# A nanobody against an Actinomadura ATP/GTP-binding protein

How does a binder grip a surface that offers mostly hydrocarbon? This site on an Actinomadura ATP/GTP-binding protein is rich in valine, proline, methionine and tryptophan. Burying such groups can pay well, but side chains must fit them, and any polar atom buried alongside needs a partner. Every structure and binding outcome here is computed, and none is measured.

Target sequence, possibly one domain of the protein: MVHTAPSGKTYVSVRTSFWVDGFKTVSTPPASVPGQSVTATASPAYVTWALGDPTNPQMTCQDGGSQSGDSCNYTYKKSSVGVPGGSYQVTATITWNIHWTCVGNDCDQAAGDLPAMTMASAPTPLVVGEIQAGSRQ

Starting nanobody: QVQLAETGGGLVQPGGARTLSCAASESVSNMIIIGWYRQAPGKPRELVAEIFSDGRTIYGDSLKGRFTISRDNAANTVNLQMNNLAPEDTALYYCNARGLANFDLGDYWGQGTQVTVSS

Predicted complex (target, then binder):
């Protein structure tokens, strides 16, 4: 689940916080047979945000972010008014480091690392308005 | 949610061969570990073979040399080739996959396919 503050709508020049649910270490239950038990663990490394802003279309945050936005924030430079539908589509992609362990006398190898894996959120609309929109003659 | 479907079971004579196939509803590249387990009535479940996302394989102790696990990325399946089957190989064979889904690491099991080796 992707979150922003302000939620649903923000503005050019307004610092917007970004955070994602699920930025946590997760493990399978052990798969066990006599003589060996295997567990796989995924540890989140970072989040890549697709922001929609053509001047800075993505950013990488080194954690899952928070409502305060201290570690993961962006200030939009272009409103979404010209985008079909009037909003940007924001996604978060978590990159996970993958590790497995095997315990027991029948294990050929006690542990190993596997290639990193990614998972992307569904797109979430964010309207980016202008506080002072308009032209003067 | 990952769904797994096993095929290839049935009745086979001693010394015969069988290939089991596990089809996954998600790409096998999203799976960290995919494997085959078996269980005969009244016996504990045992590992037959596993294949990891980097291609490394693990086999149960007494099964190496007769059974071969392989991944077919084009078909999105994991296959178990079983040779020189004996009555002690009679069991329900089921597929297991471990992979990311819904921002969590899941552990998924198929319903199984029966292999029966009879004289």
């Amino acid at each position: 689940m992707v979150h922003t503050a302000p939620s649903g709508k923000t503005y050019v020049s307004v610092r917007t916080s970004f955070w994602v649910d699920g930025f946590k270490t997760v493990s399978t239950p052990p798969a066990s047979v006599p003589g060996q038990s295997v567990t796989a663990t995924a540890s989140p490394a970072y989040v890549t945000w697709a922001l929609g802003d053509p001047t800075n279309p993505q950013m990488t945050c080194q954690d899952g972010g928070s409502q305060s936005g201290d570690s993961c924030n962006y200030t939009y430079k272009k409103s979404s008014v010209g985008v079909p539908g009037g909003s940007y589509q924001v996604t978060a992609t978590i990159t996970w480091n993958i590790h497995w362990t095997c315990v027991g006398n029948d294990c050929d190898q006690a542990a190993g690392d596997l290639p990193a894996m990614t998972m992307a959120s569904a797109p979430t609309p964010l309207v980016v308005g202008e506080i002072q929109a308009g032209s003067r003659q | 949610q990952v769904q797994l479907a096993e095929t290839g079971g049935g009745l086979v004579q001693p010394g015969g061969a069988r290939t089991l196939s596990c089809a996954a509803s998600e790409s096998v590249s999203n799976m960290i570990i995919i494997g085959w387990y078996r269980q005969a009535p009244g016996k504990p479940r045992e590992l037959v073979a596993e294949i990891f996302s980097d291609g490394r394989t693990i086999y149960g102790d007494s099964l190496k040399g007769r059974f071969t696990i392989s991944r077919d990325n084009a078909a999105n399946t994991v296959n178990l080739q079983m040779n020189n089957l004996a009555p002690e190989d009679t069991a329900l064979y089921y597929c297991n996959a471990r992979g990311l889904a819904n921002f969590d690491l899941g552990d998924y099991w198929g319903q199984g396919t029966q292999v029966t080796v009879s004289s």

Numbering runs sequentially along each chain rather than by an antibody scheme. Every edit is to the nanobody, and each mutant is compared with the parent, the best design so far.

## The CDR3 loop and its neighbours

Q: What follows from changing aspartate 107 to tryptophan in CDR3?

A: A predicted loss. Aspartate only grazes target Pro29, whereas tryptophan covers Pro29, Pro30 and Ala31. However, binder Arg98 loses its hydrogen bond to the backbone of target Val38, so the bulky ring may disturb its neighbours.

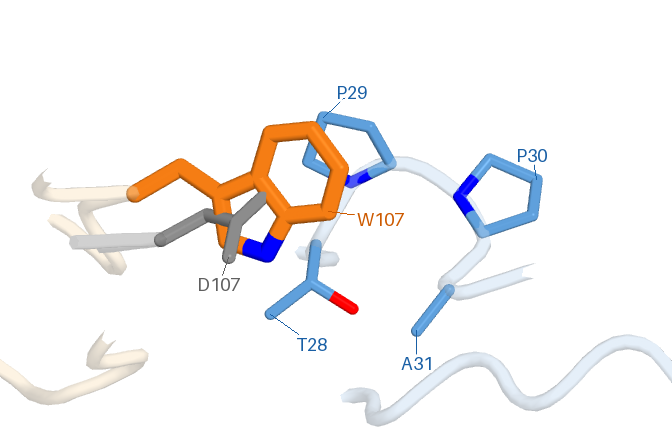
Aspartate 107 to tryptophan near target Pro29, Pro30 and Ala31, with the old side chain gray, the new one orange and target residues blue. These views use one predicted model apiece and draw its polar contacts as dashes; the text follows the consensus of the predictions, so the two can differ.

Q: Does branching matter when CDR3's leucine 100 goes to isoleucine?

A: The modelled interface deteriorates. Isoleucine keeps target Trp96 but trades Met117 for Ala42 and Met119, and binder Leu105 leaves target Ala40. Branching nearer the backbone probably seats the loop differently.

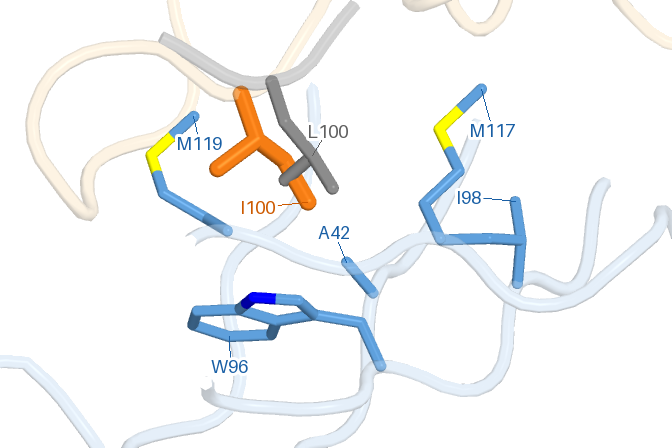
Leucine 100 to isoleucine among target Ala42, Trp96, Met117 and Met119.

Q: What about serine 29 to valine in CDR1, with aspartate 54 to methionine in CDR2?

A: The pair is predicted to be deleterious. Position 29 still only brushes target Met117, while methionine keeps Leu114 and drops Pro115. Binder Arg56 gains a salt bridge to target Asp108, but binder Tyr37 and Leu105 lose packing. Neither edit can be blamed alone.

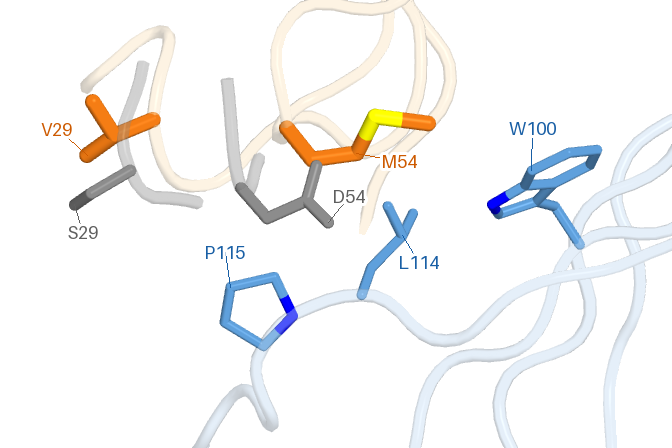
Aspartate 54 to methionine, with serine 29 to valine, and target Trp100, Leu114 and Pro115.

Q: Suppose CDR3 takes arginine 98 to tyrosine and phenylalanine 103 to leucine?

A: The predicted loss is large. Tyrosine lacks arginine's bond to the target Val38 backbone, and leucine retains target Ile94, Met119 and Ser121 but not Ala120. The whole nanobody shifts, perhaps because two anchors change at once.

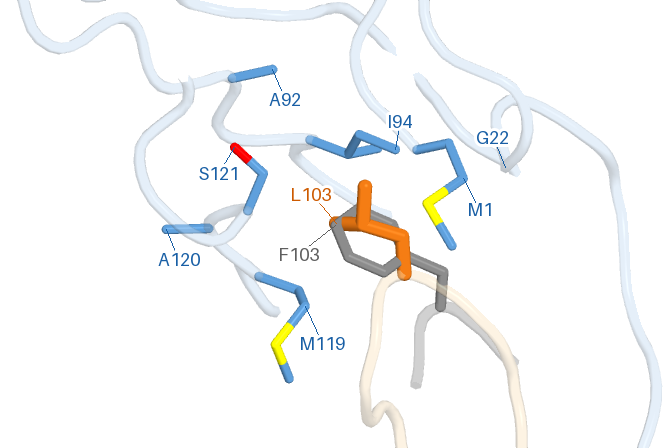
Phenylalanine 103 to leucine beside target Ile94, Met119, Ala120 and Ser121.

Q: And lengthening CDR3's asparagine 102 to glutamine?

A: This is predicted to be neutral, and the parent stays. Either amide merely skims target Met119, so an extra methylene has little to act on.

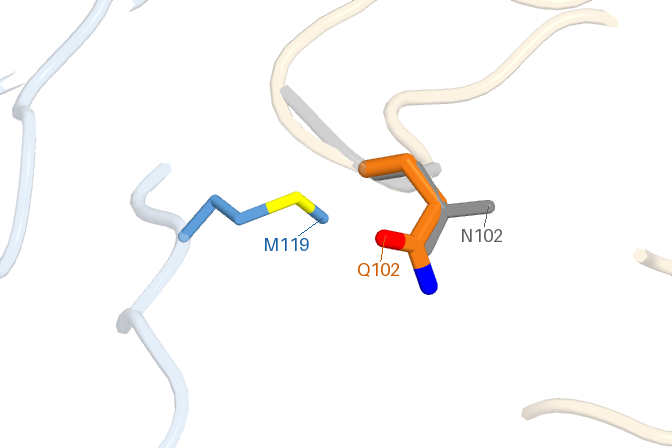
Asparagine 102 to glutamine beside target Met119.

## CDR1 and the polar contacts

Q: How does CDR1 respond to asparagine 30 to arginine plus isoleucine 33 to asparagine?

A: The modelled interface improves, and this mutant becomes the parent. Position 30 stays marginal at target Met117, while the light contacts of position 33 move from Val38 and Ala40 to Thr28 and Ala31. Binder Ile32, Leu47 and Phe52 gain packing on target Thr28, Ala31 and Val38, respectively. That resettling may outweigh what is lost, including binder Arg98's bond to Val38, though neither edit is isolated.

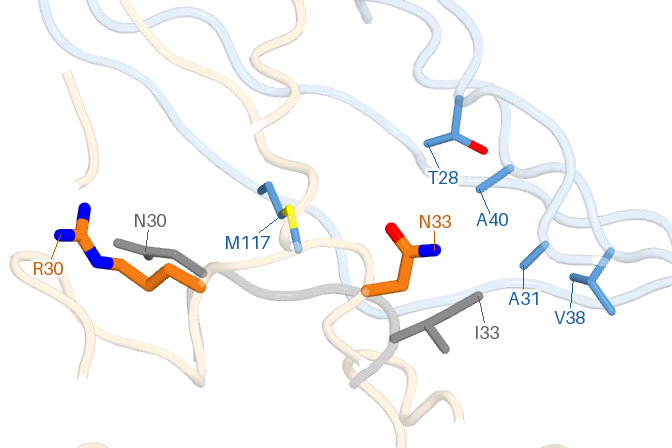
Isoleucine 33 to asparagine and asparagine 30 to arginine, with target Thr28, Ala31, Val38, Ala40 and Met117.

Q: What if aspartate 107 goes to glutamate, keeping its charge?

A: The edit is predicted to be deleterious. The faint contact with target Pro29 disappears, and binder Ile32 comes off target Thr28. As with tryptophan, a larger side chain here may unsettle the surrounding loops.

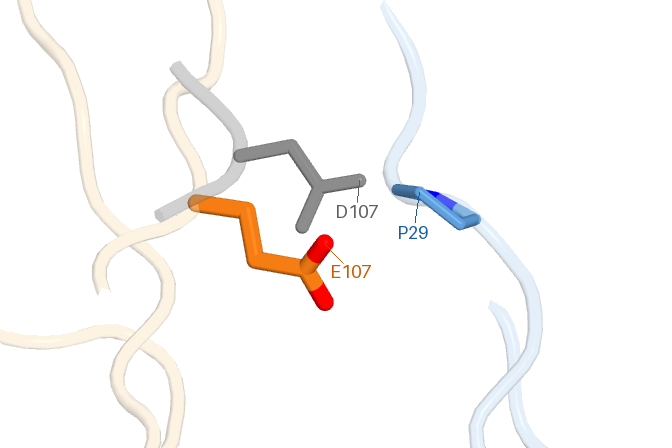
Aspartate 107 to glutamate near target Pro29.

Q: What does the similarly conservative arginine 56 to lysine do in CDR2?

A: The modelled interface deteriorates sharply. Both residues lie against target Trp100, but only arginine hydrogen-bonds to Gln109. The reach and flat shape of its guanidinium group seem to supply something that charge alone cannot.

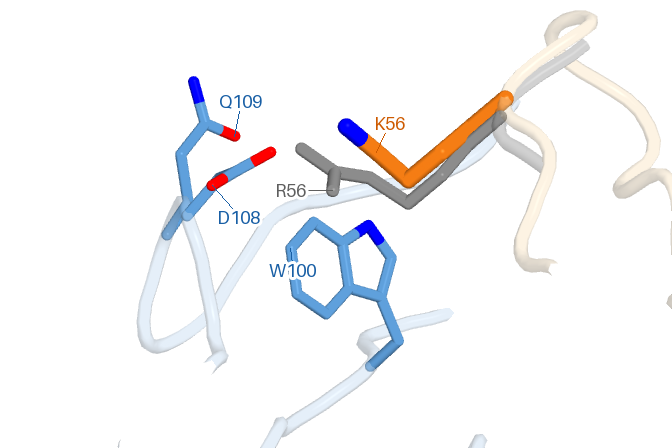
Arginine 56 to lysine with target Trp100, Asp108 and Gln109.

Q: What happens when CDR3 loses a side chain, with aspartate 104 to glycine?

A: There is a predicted gain, and the edit is carried forward. Aspartate's salt bridge to target Lys24 goes, and glycine makes no lasting contact, but binder Phe103 now reaches target Ala92. Glycine's backbone freedom may let the adjacent ring settle better, and an exposed salt bridge is often worth little.

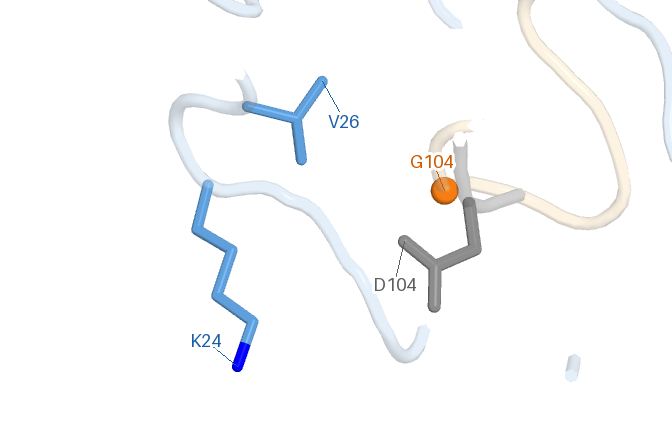
Aspartate 104 to glycine near target Lys24 and Val26.

## The hydrophobic face and its rim

Q: Where do phenylalanine 52 to valine in CDR2 and leucine 105 to asparagine in CDR3 lead?

A: To a large predicted loss. In the parent, the ring rests on target Val38 and Leu114, and the leucine on Val26 and Thr28. The mutant has no reliable placement, plausibly because one hydrophobic contact shrinks as another turns polar.

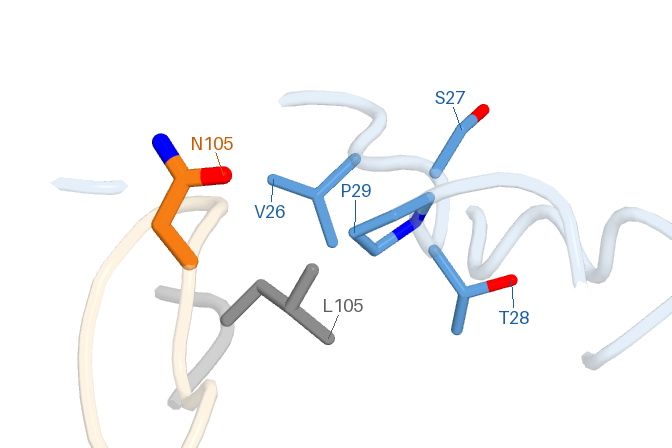
Leucine 105 to asparagine, laid onto the parent's pose, near target Val26 and Thr28.

Q: How does CDR1 take isoleucine 32 to proline?

A: This is predicted to be strongly deleterious. Isoleucine spans target Thr28, Ile98 and Met117, whereas with proline the binding position becomes uncertain. Proline has less reach and constrains the backbone, and either could be responsible.

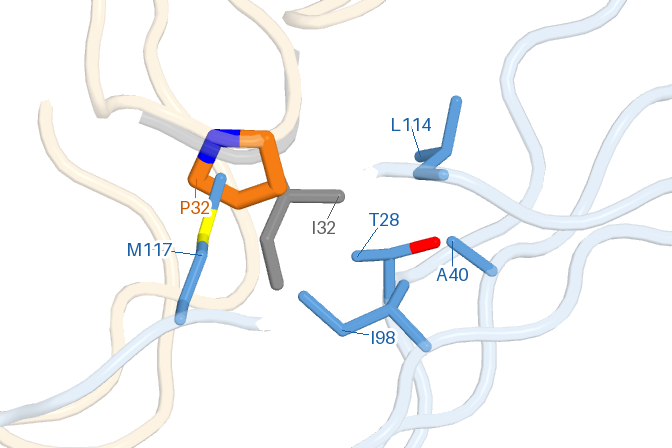
Isoleucine 32 to proline, laid onto the parent's pose, among target Thr28, Ile98 and Met117.

Q: What of leucine 105 to tyrosine together with aspartate 107 to asparagine?

A: The modelled interface deteriorates severely, leaving no dependable pose. Tyrosine may be too bulky for leucine's place on target Val26 and Thr28, but the lost charge near target Pro29 could also contribute.

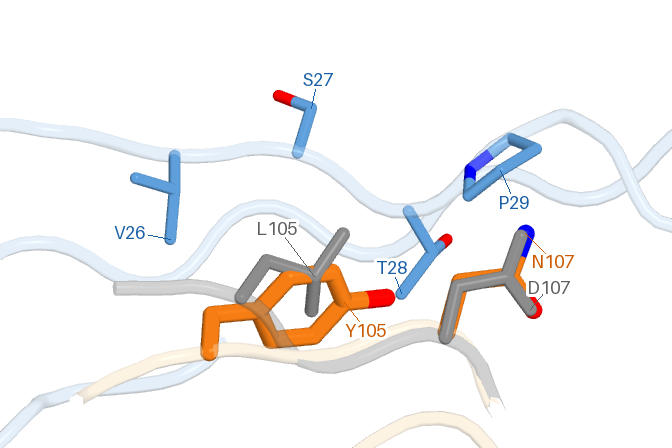
Leucine 105 to tyrosine and aspartate 107 to asparagine, laid onto the parent's pose, along target Val26 to Pro29.

Q: What comes of arginine 98 to proline?

A: A large predicted loss results. In this parent, arginine lies against target Thr28 and Pro29 and hydrogen-bonds to the Pro29 backbone. Proline keeps the packing but cannot donate that bond, and it may also distort the base of CDR3.

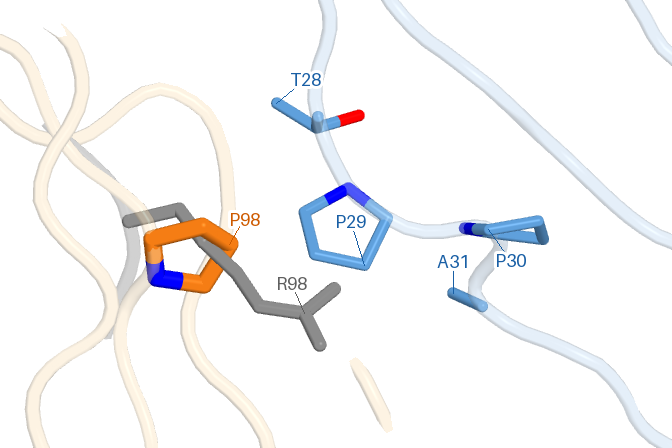
Arginine 98 to proline beside target Thr28 and Pro29.

Q: Now consider arginine 56 to isoleucine with phenylalanine 103 to valine. What is the effect?

A: Together they are predicted to be highly deleterious, and no trustworthy complex emerges. Isoleucine cannot hydrogen-bond to target Gln109. Valine is probably too small for the patch that phenylalanine covers, which includes target Val20, Ala92, Ile94 and Met119. Their separate shares are unknown.

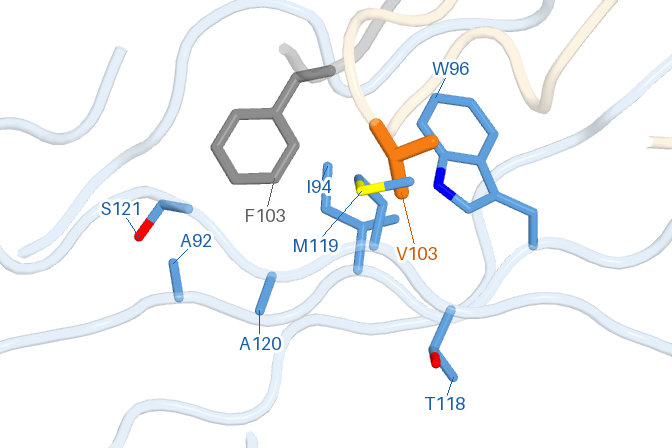
Phenylalanine 103 to valine, laid onto the parent's pose, near target Ala92, Ile94 and Met119.

Q: How does aspartate 54 to glutamate fare alongside arginine 98 to tyrosine?

A: The modelled interface deteriorates. Glutamate still meets target Leu114, and tyrosine still meets Thr28 and Pro29. The missing bond to the Pro29 backbone is a likely cause, though a cost from glutamate cannot be excluded.

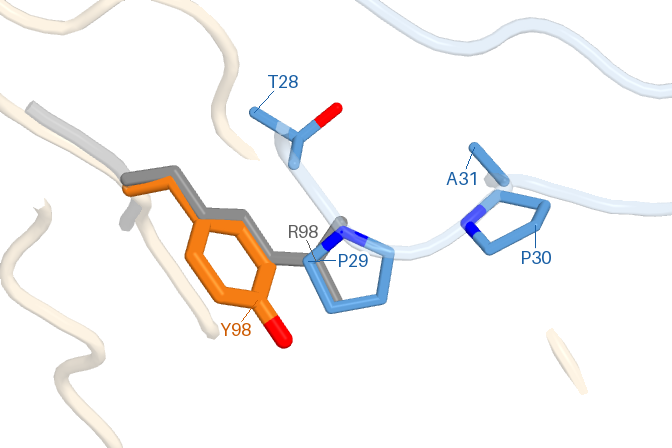
Arginine 98 to tyrosine beside target Thr28 and Pro29.

Q: What about isoleucine 32 to arginine and leucine 100 to asparagine?

A: The predicted loss is severe, with no credible docking. The original residues share target Met117, with isoleucine also on Ile98 and leucine on Trp96. Their polar replacements would presumably shed water there without finding good partners.

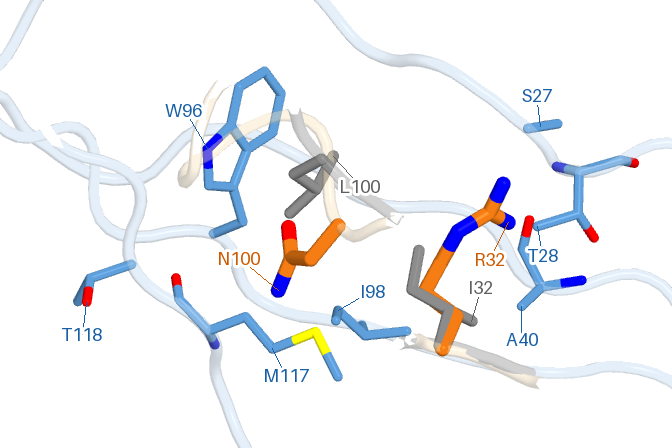
Isoleucine 32 to arginine and leucine 100 to asparagine, laid onto the parent's pose, with target Trp96, Ile98 and Met117.

Q: Within CDR2, what do serine 53 to aspartate and tyrosine 59 to phenylalanine do?

A: They are predicted to be strongly deleterious, and the pose cannot be trusted. Serine only grazes target Leu114, Pro115 and Met117, and tyrosine only grazes Val33, so lost contacts explain little. A charge beside that nonpolar cluster is one possible cause.

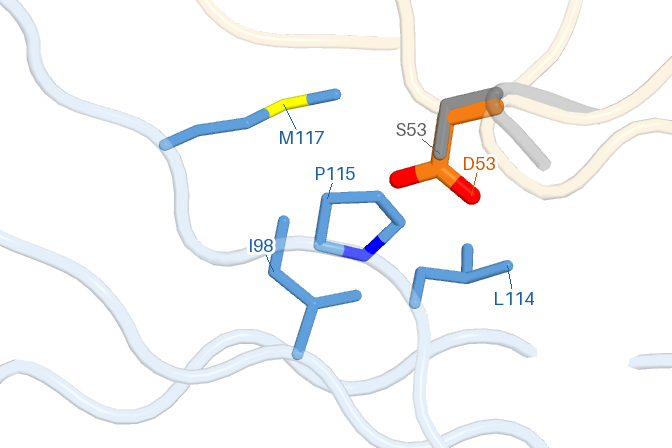
Serine 53 to aspartate, laid onto the parent's pose, near target Leu114, Pro115 and Met117.

Q: What if arginine 56 to lysine is paired with leucine 105 to phenylalanine?

A: The modelled interface deteriorates greatly. Lysine again misses target Gln109. The new ring keeps target Val26 and Thr28, but binder Phe103 loses Val20 and Ala92. Lysine alone brought a large predicted loss earlier, so the ring's own effect is unclear.

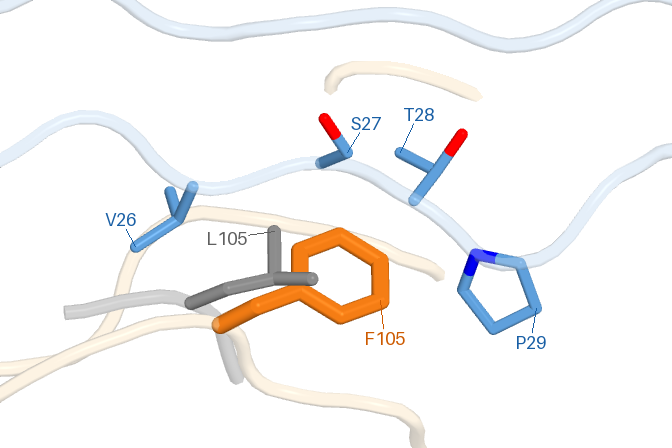
Leucine 105 to phenylalanine along target Val26 to Pro29.

## The whole interface

The best design carries asparagine 30 to arginine, isoleucine 33 to asparagine and aspartate 104 to glycine. It is predicted to bind far better than the start, and its interface is modelled with confidence.

Its sequence: QVQLAETGGGLVQPGGARTLSCAASESVSRMINIGWYRQAPGKPRELVAEIFSDGRTIYGDSLKGRFTISRDNAANTVNLQMNNLAPEDTALYYCNARGLANFGLGDYWGQGTQVTVSS

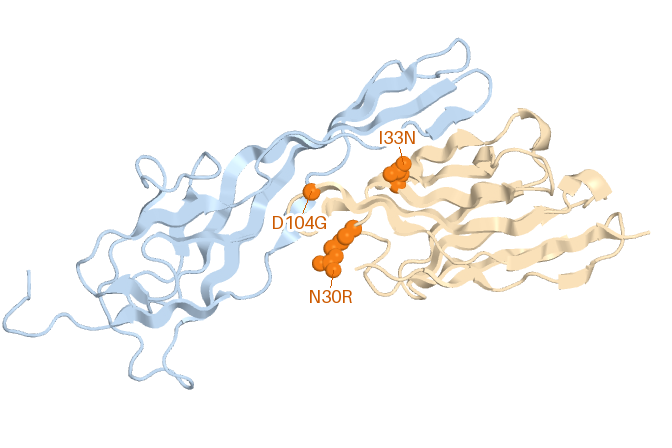
The final complex, with the target pale blue, the binder pale orange and side chains that differ from the start as orange spheres.

What does this target want? The predictions favor well-fitted hydrophobic side chains: binder Ile32 and Leu100 around target Met117, Phe52 on Val38 and Leu114, Phe103 on the Ile94 and Met119 patch, and Leu105 on Val26 and Thr28. The evidence for the last three comes only from paired edits.

They also favor arginine at binder positions 56 and 98, donating hydrogen bonds to target Gln109 and the Pro29 backbone, along with glycine at 104 and the Arg30 and Asn33 pair. They argue against proline at 32 or 98, larger residues at 107, and polar groups on the hydrophobic face. Even lysine for arginine at 56, or isoleucine for leucine at 100, carries a predicted cost.